Client: My target is a DUF3885 domain-containing protein from Bacillaceae, and my binder is an antibody Fv. How does the starting design sit on it?

Target: MSEKTVNHKPRPLMSVSPRLYRYITEELENQYRIHSYDLQLHAIQQEDGIQVLLLFGDNFDHQKKQYFSQEELEDNQALSTFIEEVGEECKKVMIDDYFNRMAP

Starting design: VH: EVQLVESGGGLVQPGGSLRLSCAASGYTSHVKYIHWVRQAPGKGLEWVGMIDINTGSARFNPNFKDRFTISADTSKNTAYLQMNSLRAEDTAVYYCATDDVETHTIAYWGQGTLVTVSS VL: DIQMTQSPSSLSASVGDRVTITCKSSQSLSSERIGLNALAWYQQKPGKAPKLLIYWASNLLSGVPSRFSGSGSGTDFTLTISSLQPEDFATYYCQQQYSKTLTFGQGTKVEIK

Consultant: Numbering runs sequentially along each chain. VL I34, L36, W56 and Q97 cover a hydrophobic helical face formed by target M94, I95, Y98 and F99, while VL R33 forms a salt bridge with target D38. VH H104 hydrogen-bonds to target D96, and VH Y33, M50, S57 and R59 gather around the target's tail, ending at P104. All structures and binding outcomes here are computed estimates, not measurements.

Client: Rate VL G35Q, in CDR-L1, for binding.

Consultant: Neutral, by prediction. Glycine has no steady contact, whereas glutamine rests against target R33. Elsewhere, backbone hydrogen bonds appear with target K91 and Y98, but VL W56 loses target F99, so the changes may cancel. The parent sequence stays.

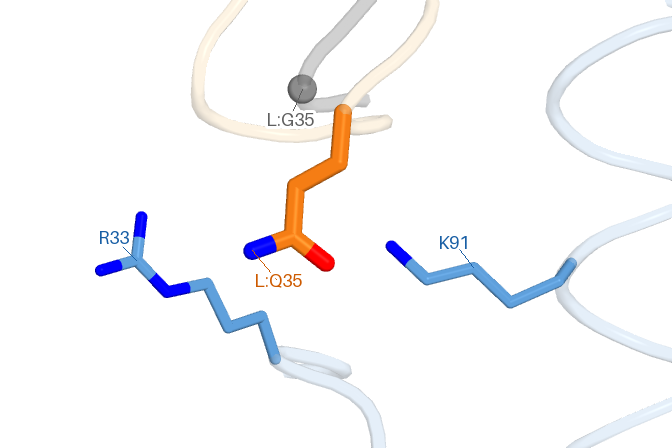
VL G35Q near target R33 and K91, with the old side chain gray, the new one orange and target residues blue. These views use one predicted model apiece and draw its polar contacts as dashes; only those that persist from model to model count as bonds in the text.

Client: Any binding penalty from VL R33N+I34F?

Consultant: Yes, a large predicted one, with no reliable bound structure. Asparagine lacks the charge that pairs with target D38, and phenylalanine may be too bulky for isoleucine's place against target M94, I95 and Y98. Either could be responsible.

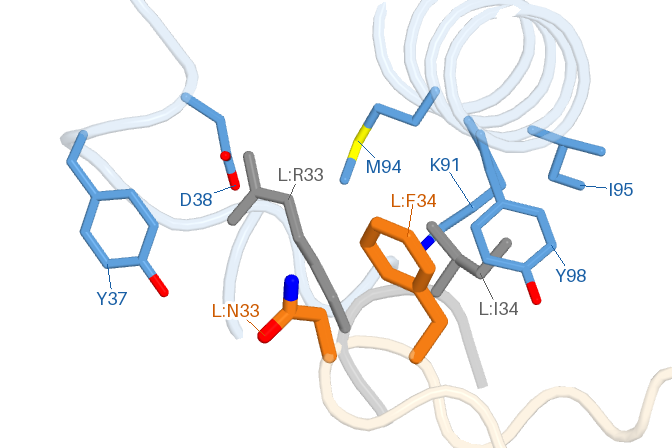
VL R33N+I34F overlaid on the parent's pose, near target D38, M94, I95 and Y98.

Client: Does VH K32D, in CDR-H1, bind less or more avidly than the parent sequence?

Consultant: Less avidly, in the prediction. Lysine only grazes target N100, and aspartate makes no lasting contact. VL L36 loses target F99, while VL R33 gains a salt bridge to target D58 but nears the like-charged R101. The charge reversal may act indirectly.

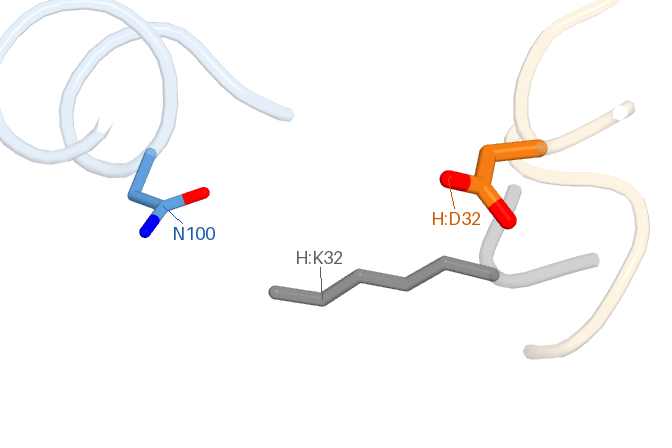
VH K32D near target N100.

Client: How do you rate VH R59K+VL L36Y?

Consultant: Harmful, the prediction says. In CDR-H2, arginine hydrogen-bonds to the backbone of target M102 and A103; lysine keeps only the M102 bond. The tyrosine adds target Y98 to leucine's contacts with I95 and F99, but VL I34 loses Y98 and VL W56 loses F99. Lost bonding or crowding could explain it.

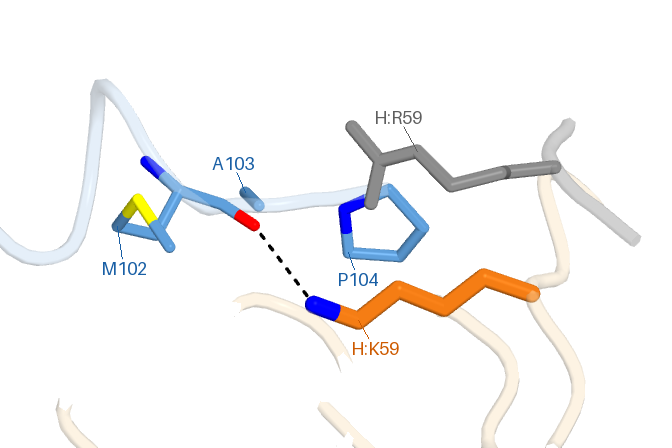
VH R59K near target M102, A103 and P104.

Client: Is there a penalty for VH S57D+H104I?

Consultant: A heavy one is predicted, and the mutant cannot be placed confidently. Isoleucine cannot reproduce the CDR-H3 histidine's hydrogen bond to target D96. Aspartate puts negative charge where serine bonds to the backbone of target P104. Their effects are not separable here.

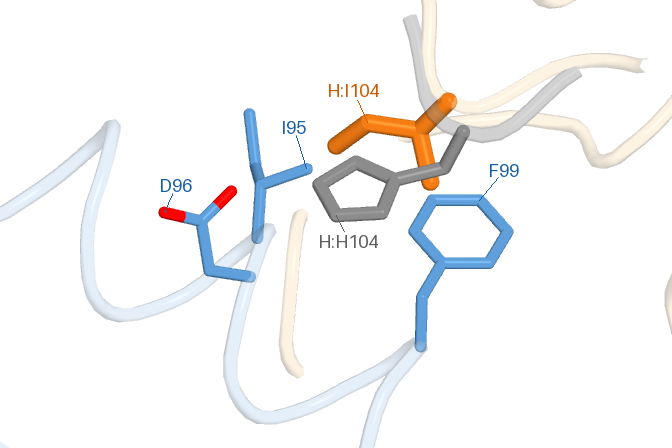
VH H104I overlaid on the parent's pose, near target I95, D96 and F99.

Client: Is VH D52Y+VL S99K a weaker or stronger binder?

Consultant: Far weaker, as modelled, with no dependable pose. The CDR-H2 aspartate just brushes target P104, and the CDR-L3 serine just brushes target M102. Both replacements are larger and alter charge, so either might disturb the fit around the tail.

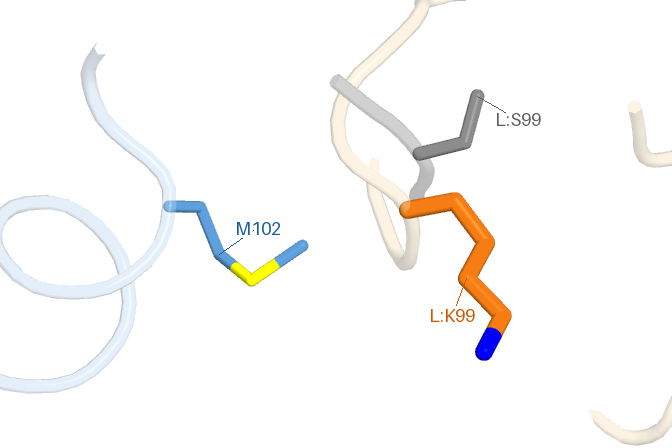
VL S99K near target M102.

Client: Rate VH R59T.

Consultant: Very harmful, by prediction; no convincing complex emerges. Threonine is polar, but probably too short to reach the backbone of target M102 and A103 while lying against P104, as arginine does.

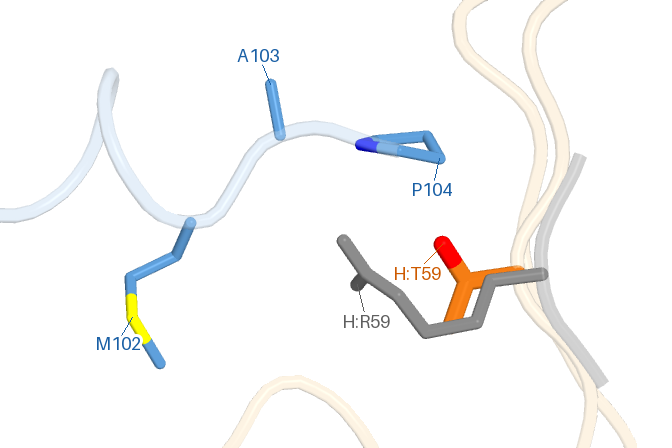
VH R59T overlaid on the parent's pose, near target M102, A103 and P104.

Client: Any binding cost from VH R59I?

Consultant: Yes, a large computed cost, again without a trustworthy pose. Isoleucine might pack against target P104, but its side chain cannot hydrogen-bond. Taken with threonine, this suggests the position needs both reach and hydrogen-bond donors.

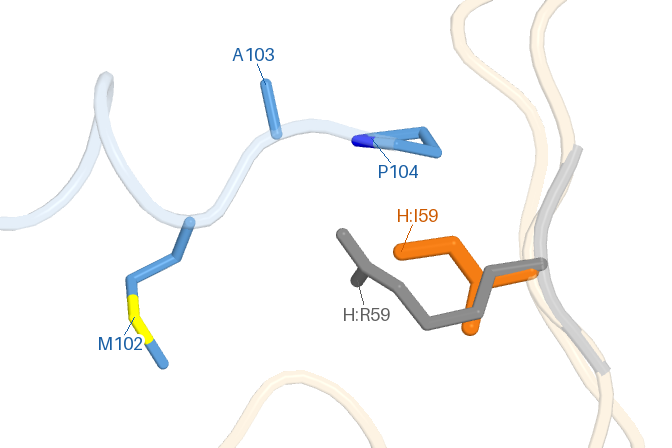
VH R59I overlaid on the parent's pose, near target M102, A103 and P104.

Client: Does VH D52Y alone bind less or more avidly?

Consultant: Much less avidly, the prediction says, and its placement is uncertain. So this substitution needs no help from VL S99K to do damage. Aspartate's faint contact with target P104 hardly explains that; a ring may crowd the tail, or aspartate may support the CDR's shape.

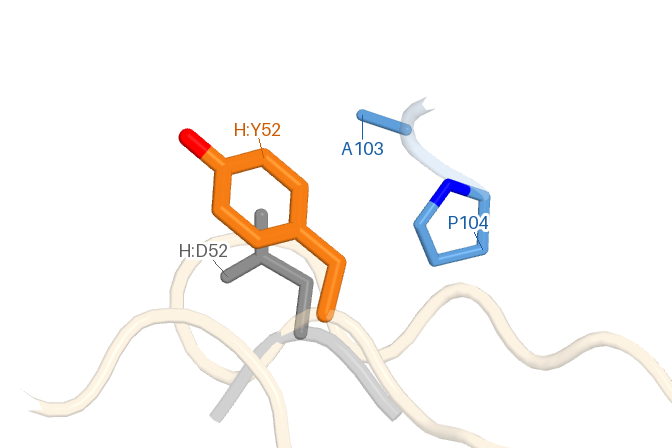
VH D52Y overlaid on the parent's pose, near target A103 and P104.

Client: What is your rating of VL R33L+Q97L?

Consultant: Harmful, as computed. Leucine at VL 33 gives up the salt bridge to target D38 and only skims target M94 and R101. In CDR-L3, leucine meets target F99 just as glutamine does. The missing bridge is the likelier cause, though it is not isolated.

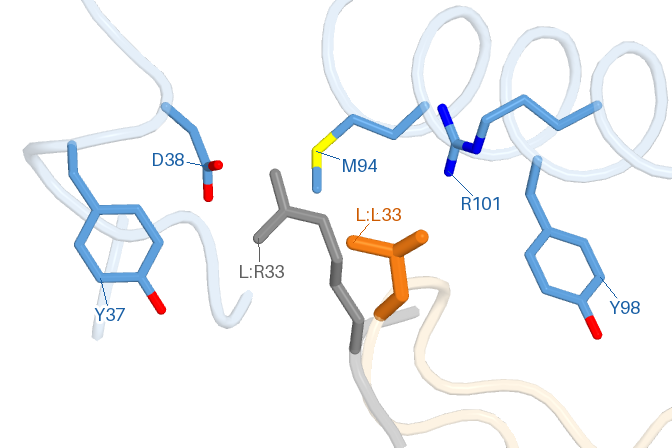
VL R33L near target D38, M94 and R101.

Client: Any binding penalty from VL S31E?

Consultant: None; it is a predicted bonus, and this mutant becomes the parent sequence. Serine and glutamate both lie against target Y98, so the contacts do not explain the gain. The longer side chain or added negative charge may suit this edge of the site.

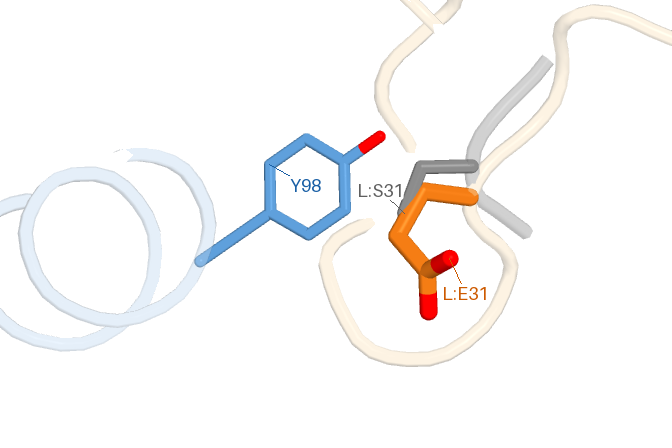
VL S31E near target Y98.

Client: Does VH S57G+VL G35Q bind less or more avidly than that parent sequence?

Consultant: About equally, by prediction, so neither substitution is kept. VH S57 now simply packs against target P104, and glycine loosens that contact. Glutamine leans on target R33, and VL R33 picks up target M94. Small losses and gains may balance.

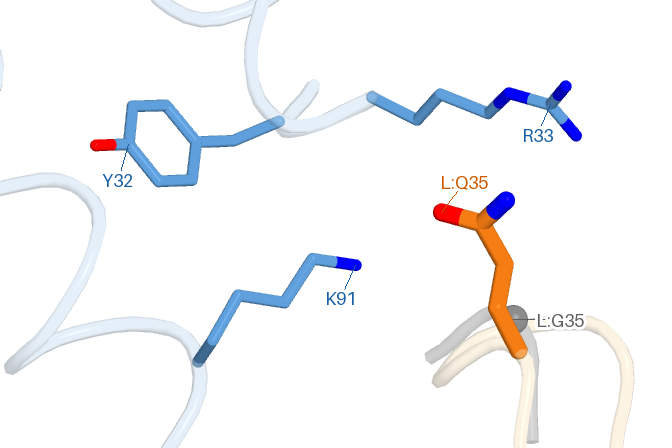
VL G35Q near target Y32, R33 and K91.

Client: Rate VL G35R.

Consultant: Neutral, as modelled, and not carried forward. Arginine packs against target R33, which glycine scarcely reaches, but brings two positive charges together. Repulsion may offset the added contact.

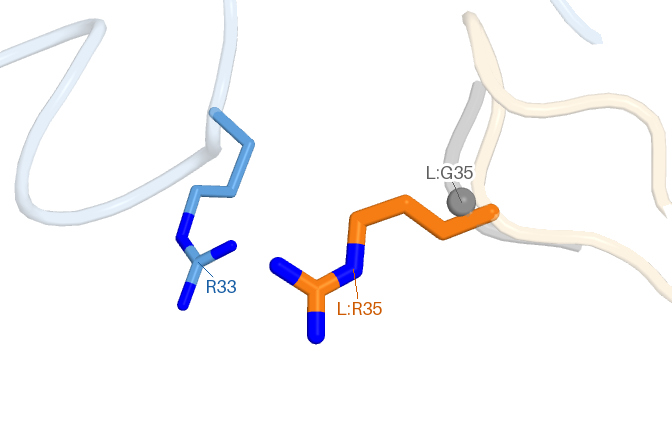
VL G35R near target R33.

Client: Does VH K32N+D52F carry a penalty?

Consultant: Yes, a severe predicted one, with no well-defined pose. In this parent sequence the lysine hydrogen-bonds to target N100, which the shorter asparagine may not reach. Phenylalanine places a ring near target P104, echoing VH D52Y, although both substitutions could contribute.

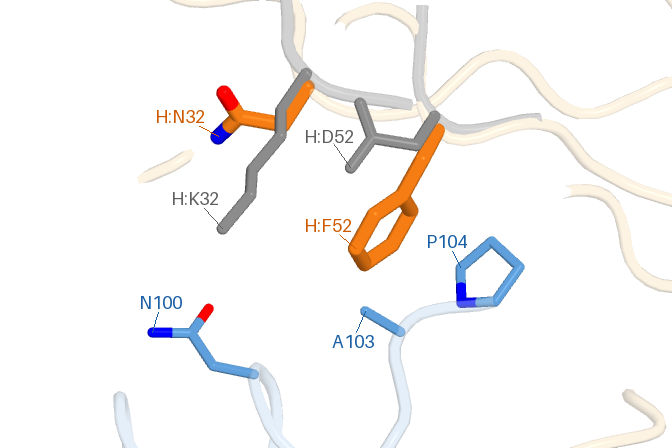
VH K32N+D52F overlaid on the parent's pose, near target N100, A103 and P104.

Client: Is VL G35Q+A38L less or more avid?

Consultant: More avid, in the prediction, and both substitutions join the parent sequence. Glutamine packs on target R33 and hydrogen-bonds to the backbone of target Y32. Alanine has no steady contact, but leucine reaches target Y98 and F99, while VL L36 and W56 let go of F99. Since earlier VL G35Q mutants are neutral, leucine filling space beside those rings is a plausible cause, but it never appears alone.

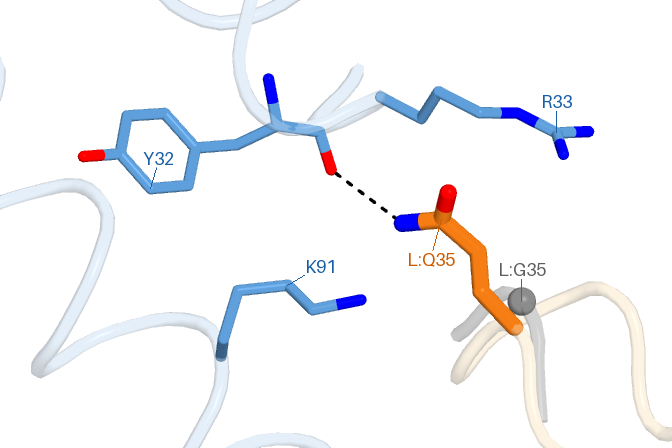
VL G35Q near target Y32, R33 and K91.

Client: How does VH Y33M rate?

Consultant: Neutral, by prediction, so tyrosine stays. Methionine lies against target A103 and P104 just as tyrosine does, suggesting this CDR-H1 position needs nonpolar surface more than a ring.

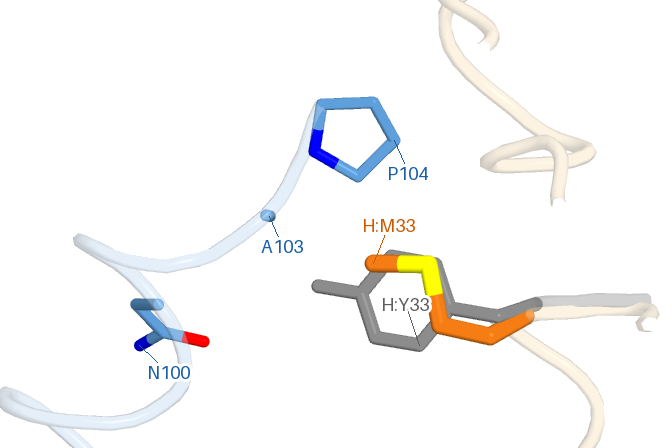
VH Y33M near target N100, A103 and P104.

Client: Which design is best overall?

Consultant: The one carrying VL S31E+G35Q+A38L. It is predicted to bind far better than the start, with moderate confidence in the interface. Its structure also shows VL E32 forming a salt bridge with target R33, and VL K100 resting on target M102.

Final design: VH: EVQLVESGGGLVQPGGSLRLSCAASGYTSHVKYIHWVRQAPGKGLEWVGMIDINTGSARFNPNFKDRFTISADTSKNTAYLQMNSLRAEDTAVYYCATDDVETHTIAYWGQGTLVTVSS VL: DIQMTQSPSSLSASVGDRVTITCKSSQSLSEERIQLNLLAWYQQKPGKAPKLLIYWASNLLSGVPSRFSGSGSGTDFTLTISSLQPEDFATYYCQQQYSKTLTFGQGTKVEIK

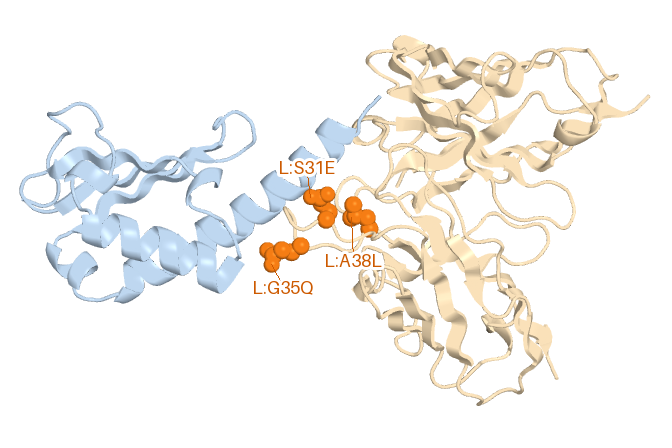
The final complex, with the target pale blue, the binder pale orange and side chains that differ from the start as orange spheres.

Client: What does this target want from a binder?

Consultant: The predictions favor aliphatic side chains at VL 34, 36 and 38, covering target M94, I95, Y98 and F99. Around that patch they favor glutamate at VL 31 and polar partners: VL R33 for target D38, VH H104 for target D96, and glutamine at VL 35, alongside VL L38, for the backbone of target Y32. At the tail, they favor arginine at VH 59 bonding to the backbone, aspartate at VH 52, and tyrosine or methionine at VH 33.

They argue against short side chains at VH 59, aromatic rings at VH 52 and an acid at VH 32. Removing the charge at VL 33, replacing VH H104, or putting rings at VL 34 or 36 also looks risky, though that evidence comes only from paired substitutions.